Minibinder variants against molybdenum cofactor guanylyltransferase

The target is molybdenum cofactor guanylyltransferase from Alcanivoracaceae.

Target sequence: MVDYTLIILAGGQGQRMGGADKGLVELDGKPLVAHLLDNLLPRPSRIVISANRNIDRYHAWGDEVVADLREGFCGPLAGLETALAASHGLCLCLPCDLLKPAAEMIEGLLASASSEHICVVHDTLRRQPLCLALYAEHWQGALGDYLDAGKRSAHGWLDQVPVHPVTISTPLQNLNDIEKRIYE

Starting binder sequence: MKLSAREYVAELNRQDARLFAENVLARRAERRAAGRGSAEDDEDVRESIIEDFREYGLDHLYEPFLRRIR

Backbone model:
Amino acid sequence: MVDYTLIILAGGQGQRMGGADKGLVELDGKPLVAHLLDNLLPRPSRIVISANRNIDRYHAWGDEVVADLREGFCGPLAGLETALAASHGLCLCLPCDLLKPAAEMIEGLLASASSEHICVVHDTLRRQPLCLALYAEHWQGALGDYLDAGKRSAHGWLDQVPVHPVTISTPLQNLNDIEKRIYE
Amino acid sequence: MKLSAREYVAELNRQDARLFAENVLARRAERRAAGRGSAEDDEDVRESIIEDFREYGLDHLYEPFLRRIR
Repeated sequence: MVDYTLIILAGGQGQRMGGADKGLVELDGKPLVAHLLDNLLPRPSRIVISANRNIDRYHAWGDEVVADLREGFCGPLAGLETALAASHGLCLCLPCDLLKPAAEMIEGLLASASSEHICVVHDTLRRQPLCLALYAEHWQGALGDYLDAGKRSAHGWLDQVPVHPVTISTPLQNLNDIEKRIYE
Repeated sequence: MKLSAREYVAELNRQDARLFAENVLARRAERRAAGRGSAEDDEDVRESIIEDFREYGLDHLYEPFLRRIR
């Protein structure tokens, strides 16, 4: 059994008028964050949620709930930076709208985990830059330097650090991907 | 009129993508005003905006923001 911390990226806007929490949107009567956690195997030993609103509500699922340390909406890497600072050891990072994480993905990330590289999921179509395995202490500094330089691209960061791809045989299924398949 | 969960998340994603683009463009404008702009910086900003919209499946919405990078 591999001991790991799950980081859930639930950070949205700090907009005064608009920032509803994607992780708390209900599908079939259950918040998206609950869908993710109900289907996650093997289970994490600790859960850190990156969220900028409704912190009290997210404590129903997260052992810690952290808001971005950086001012303004700096994108998902800012949420990851803050969550890594609140974490220790091996972390898996997943977006909050990933409805049914495949066991093969989680097992693949855990099996390839190393302090020498970041594991990143590749599905059949593309690299998924927010589905990662990494040791928190090893990458906090590099990520912080990247963001301090004014850069925000997750693919751009992954292009600058040692990366090990974890290839899965099925497309990831999040709410966006389901919506895309309806279009034609 | 009530939105489905999919429609509601899609609207939140559009709002997030627009705000992200505005923030990176605002910070770009600050760097240029301070004499710290560059072609490399412009490419990083462009890539960040494109990537963020693509993450949400919103590729059809980023072009107006890219036009603001001259």

All structures and binding outcomes here are computed predictions, with no experiment behind them.

The first design carries Arg27Glu, and its predicted interaction gains strength over the starting binder. Arg27, on the binder's first helix, holds a positive charge close to the target's Arg152. Glutamate reverses that charge and forms a salt bridge with the same arginine, so the gain probably comes from exchanging repulsion for attraction. This becomes the best design so far.

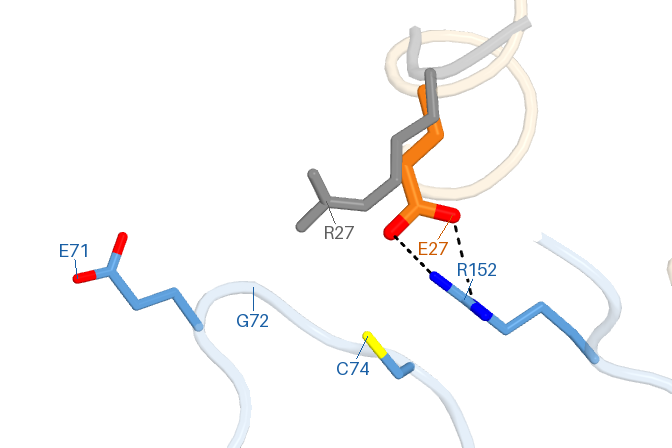
Arg27Glu beside target Glu71, Gly72, Cys74 and Arg152, with the old side chain gray, the new one orange and the target's residues blue. Each close-up shows one of several predicted models, with close polar atoms joined by dashes; the text follows the consensus of the predictions, so the two can differ.

I'd call Glu11Phe with Glu40Asp a loser for predicted binding, by a wide margin. On the first helix, Glu11 rests against the target's Met17, whereas phenylalanine only grazes the target's Ile182. Position 40, on the second helix, has no lasting contact with either side chain. The binder shifts on the target: its Phe20 leaves target Cys74 and Arg152 and meets Gln13, and its Arg31 approaches the like charge of Arg152. That rearrangement may account for the loss, and neither mutation is kept.

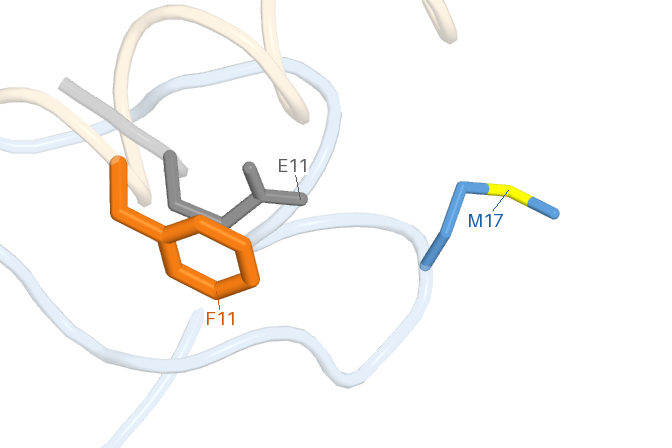
Glu11Phe shown with the target's Met17.

The next design combines Val24Leu and Asp44Asn, and its predicted affinity holds steady. Leucine on the first helix lies against the target's Arg152 as valine does. On the second helix, neutral asparagine gives up the salt bridge from Asp44 to the target's Lys151, while a new one appears between binder Glu55 and target Arg126. These changes may offset each other. The best design so far still carries only Arg27Glu.

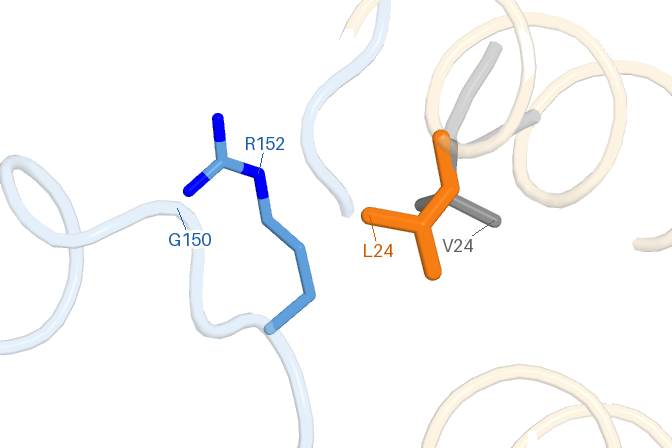
Val24Leu near the target's Gly150 and Arg152.

Given Gln15Leu and Glu27Ala, both on the first helix, modelled binding drops sharply. The binder's Gln15 hydrogen-bonds to the backbone of the target's own Gln15, whereas leucine has no polar group to offer and just brushes target Met17. Alanine at 27 loses the salt bridge to target Arg152. Removing both polar links plausibly explains the drop, though their shares cannot be separated. The pair is set aside.

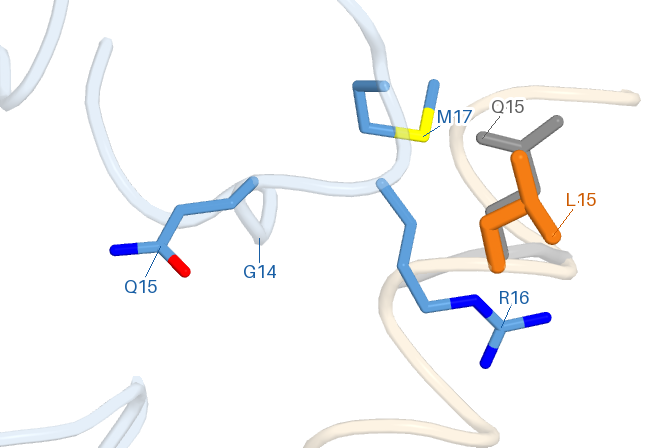
Gln15Leu alongside target Gly14, Gln15, Arg16 and Met17.

So, Glu7Leu with Arg31Lys versus the best design so far: the variant is predicted to bind much more weakly. The contacts of these first-helix positions do not explain it, since before and after, position 7 has no stable partner and position 31 hardly reaches the target's Gly150. The effect may be indirect. Binder Phe20 and Val24 both lose contact with target Arg152, and Phe20 also leaves Cys74, although binder Glu40 gains a salt bridge to target Lys151. Both mutations are dropped.

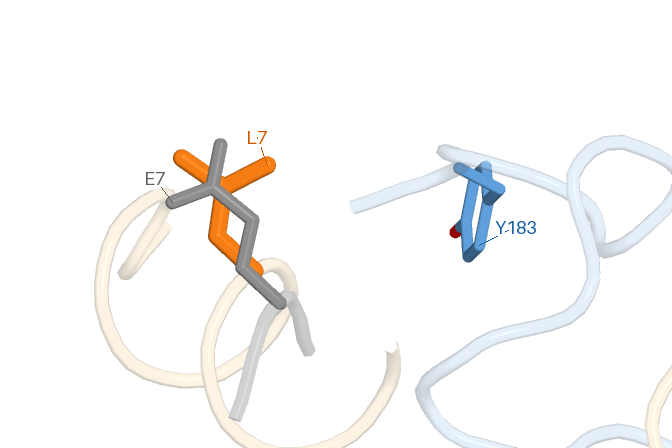
Glu7Leu shown with the target's Tyr183.

With Leu19Ala and Glu55Gln, predicted binding goes up. On the first helix, Leu19 touches the target's Gln13, and the smaller alanine meets both Gln13 and Phe73. On the second, glutamine at 55 keeps a backbone hydrogen bond to target Asn176 while shedding a negative charge and a contact with target Pro129. Binder Ser48 also settles against target Ser153. A closer fit around Phe73 may contribute, but neither mutation is tested alone. Both join Arg27Glu in the best design so far.

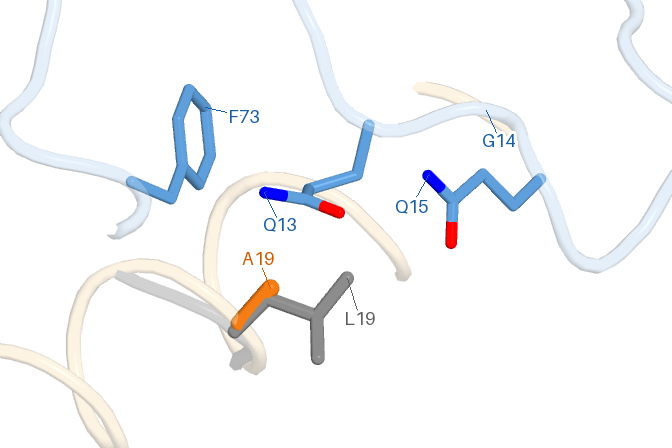
Leu19Ala among target Gln13, Gly14, Gln15 and Phe73.

The design with Asn23Val and Glu51Ser loses a great deal of predicted binding strength against the best design so far. Asn23, on the first helix, hydrogen-bonds to the backbone of target Phe73, and valine keeps the contact without the bond. On the second helix, serine retains the hydrogen bonds that Glu51 makes to target Ser153 and the backbone of Ala154 and His155, but no longer nestles against Ala154. The binder also moves, separating its Asp16 from target Phe73 and its Phe20 from Cys74. The missing bond, the shorter side chain or both could be responsible, and neither mutation is kept.

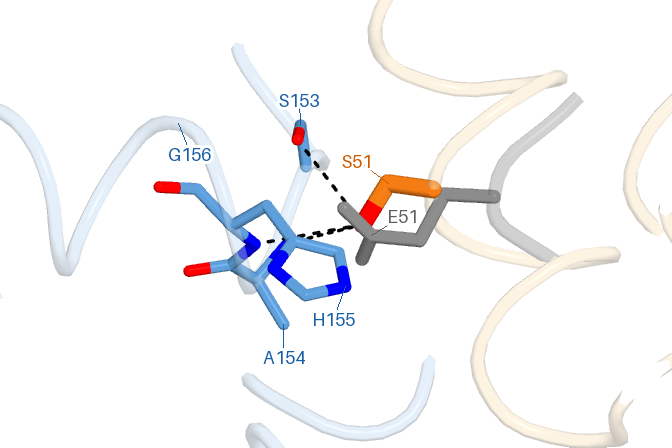
Glu51Ser facing target Ser153, Ala154, His155 and Gly156.

I'd call Gln15Glu neutral for predicted binding. The binder's Gln15 now lies against the target's Arg16, and the similarly shaped glutamate keeps that contact and adds a hydrogen bond to its backbone. The extra bond brings no evident benefit, perhaps because a charged group is costly to pull out of water. Glutamine stays.

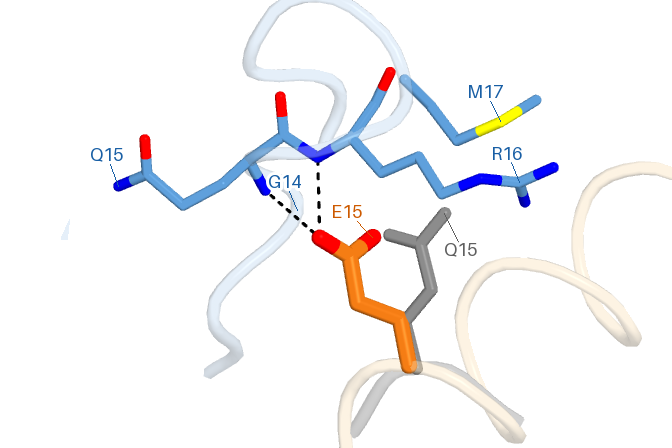
Gln15Glu next to target Gly14, Gln15, Arg16 and Met17.

Val24Gln is the only mutation in the next design, and computed affinity falls steeply. Both side chains sit against the target's Arg152, so the contacts give no explanation. Since leucine appears tolerated here in an earlier pair, the position may prefer a nonpolar side chain beside the arginine's hydrocarbon stem. Valine is retained.

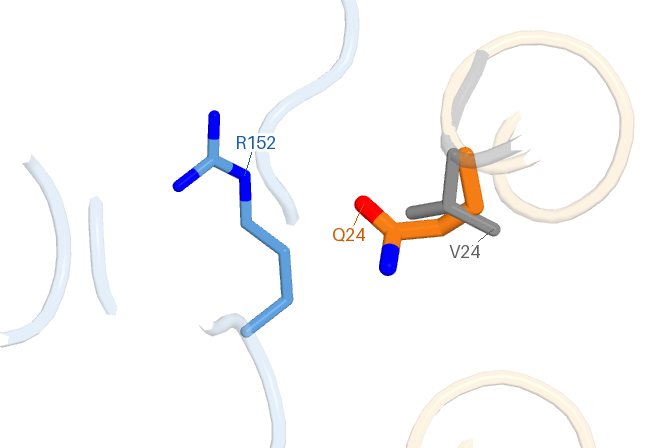
Val24Gln beside the target's Arg152.

Predicted binding, given Arg14Val and Leu58Asn, drops. Arg14 on the first helix forms a salt bridge with target Glu179, while valine finds no regular partner. Position 58, in a binder loop, makes no sustained contact either way. Elsewhere, binder Tyr56 gains a hydrogen bond to target Lys22, and binder Asp16 leaves target Phe73. The lost salt bridge is the simplest explanation, though an effect of Leu58Asn on the binder's fold cannot be excluded. Neither is carried forward.

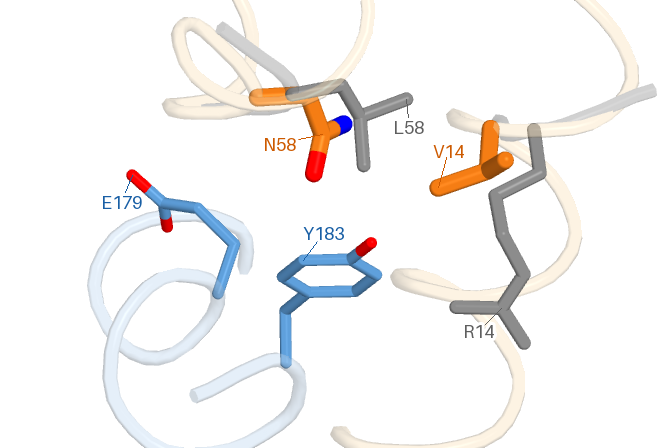
Arg14Val and Leu58Asn shown with target Glu179 and Tyr183.

Set against the best design so far, the Arg6Met variant is expected to bind more weakly. Arg6, early in the first helix, leans on target Leu175, and methionine reaches both Leu175 and Ile178. The added nonpolar contact does not account for a loss. Arginine's charge may be useful near the target's Glu179, but that is conjecture. Arginine stays.

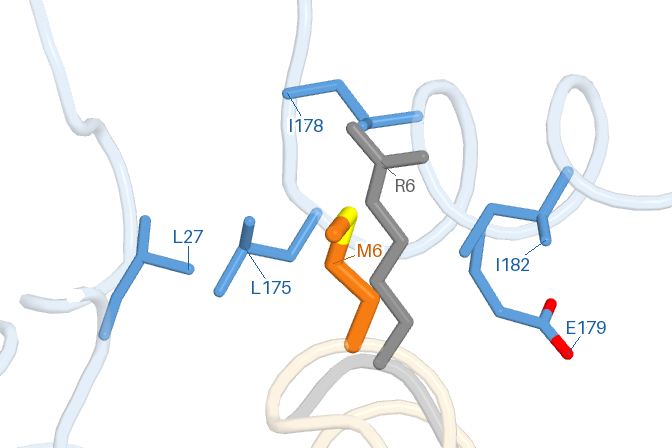
Arg6Met among target Leu27, Leu175, Ile178, Glu179 and Ile182.

What happens with Asp44Asn and Asp52Phe, both on the second helix, is that modelled binding goes up. Asp52 only skims the target's Pro76, whereas phenylalanine fits against both Phe73 and Pro76, nonpolar rings that suit an aromatic side chain. Asn44 makes fuller contact with target Lys151 than aspartate does in this background. Binder Asn23 also gains contact with target Gly72, and binder Tyr56 hydrogen-bonds to target Lys22. The new ring packing is a plausible contributor, although the two mutations are not separated here. Both enter the best design so far.

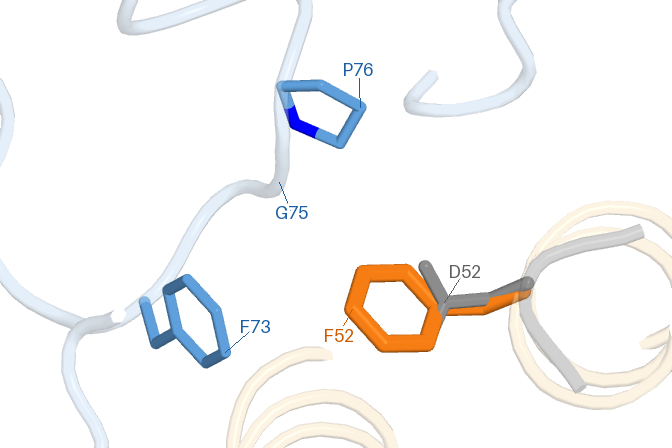
Asp52Phe beside target Phe73, Gly75 and Pro76.

The predicted interaction of the Gln55Ile variant keeps the strength of the best design so far. The backbone hydrogen bond between binder Gln55 and target Asn176 gives way to a nonpolar contact with target Leu130, and binder Tyr56 loses its bond to target Lys22. New packing seems to balance lost hydrogen bonding, and the mutation is not adopted.

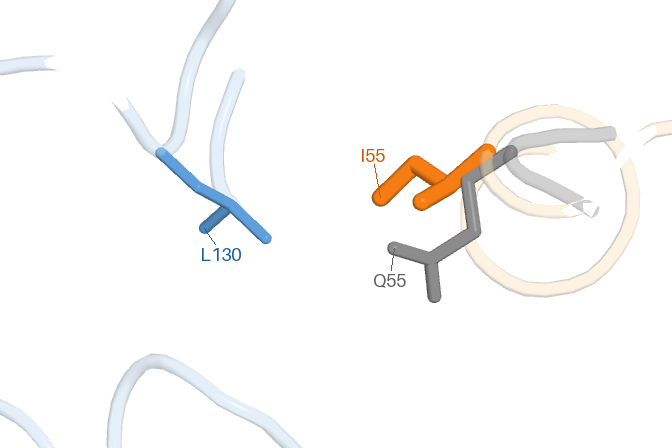
Gln55Ile near the target's Leu130.

I'd call Leu12Ala with Phe52Asp a loser for predicted binding. On the first helix, Leu12 spans target Ala20 and Lys22, but alanine reaches only Ala20. Returning position 52 to aspartate gives up target Phe73 and most of the contact with Pro76, and the bond from binder Tyr56 to Lys22 also disappears. Both mutations remove nonpolar surface from the interface, so both may contribute. Neither is kept.

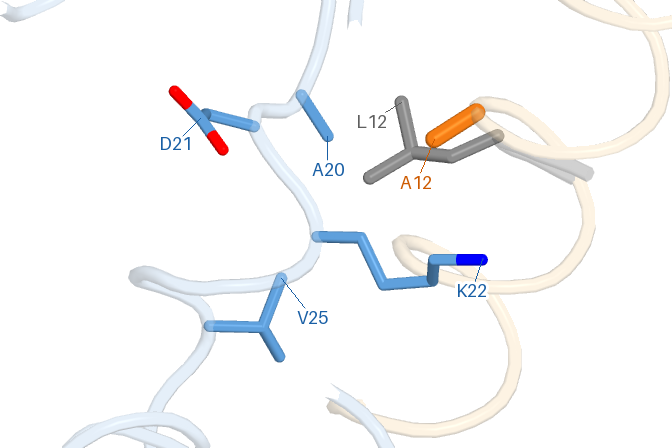
Leu12Ala facing target Ala20, Asp21, Lys22 and Val25.

The binder is next modified through Glu27Ala and Phe52Met, and its predicted affinity falls. Alanine again removes the salt bridge to target Arg152, and methionine holds target Phe73 but misses Pro76. Binder Ala19 loses contact with Phe73, and binder Asn23 loses its bond to that residue's backbone. New contacts from binder Tyr8, Glu11 and Leu12 to target Met17 apparently do not compensate, and the pair is dropped.

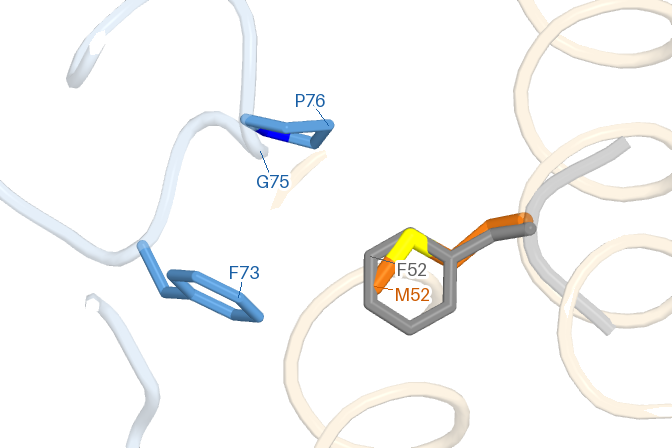
Phe52Met alongside target Phe73, Gly75 and Pro76.

The best design overall carries Leu19Ala, Arg27Glu, Asp44Asn, Asp52Phe and Glu55Gln. It is predicted to bind far better than the starting binder, and its interface is modelled with confidence.

Final binder sequence: MKLSAREYVAELNRQDARAFAENVLAERAERRAAGRGSAEDDENVRESIIEFFRQYGLDHLYEPFLRRIR

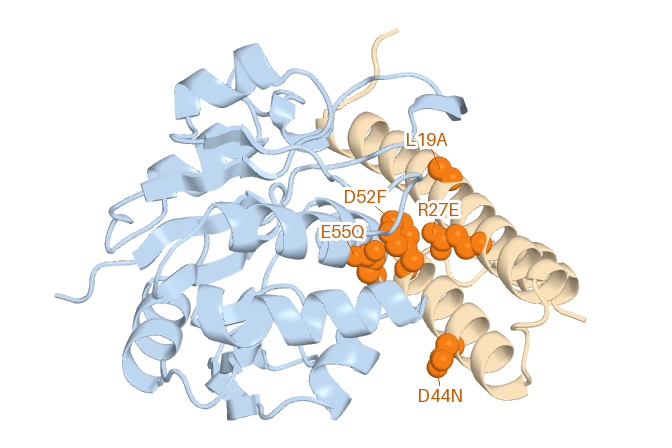
The whole final complex, with the target pale blue, the binder pale orange and the side chains that differ from the start as orange spheres.

The predictions favor a binder that surrounds the target's Arg152 and covers its Gly72 to Pro76 stretch. The clearest evidence, from single mutations, supports an acidic side chain at binder position 27, nonpolar valine over glutamine at 24, and arginine over methionine at 6. Paired mutations suggest, less firmly, a small residue at 19, a hydrogen-bonding asparagine at 23 and an aromatic ring at 52, all of which join binder Phe20 around target Phe73.

Elsewhere, the favored design lays Tyr8, Val9 and Leu12 across the target's Ala20, Lys22 and Val25, and uses polar Ser48 and Glu51 to hydrogen-bond with the target's Ser153 to His155 segment. Binder positions 15 and 55 allow some latitude, accepting glutamate and isoleucine respectively. The predictions argue against a positive charge facing target Arg152, and against designs that remove the salt bridges from binder positions 14 and 27 or trim the nonpolar side chains at 12 and 52.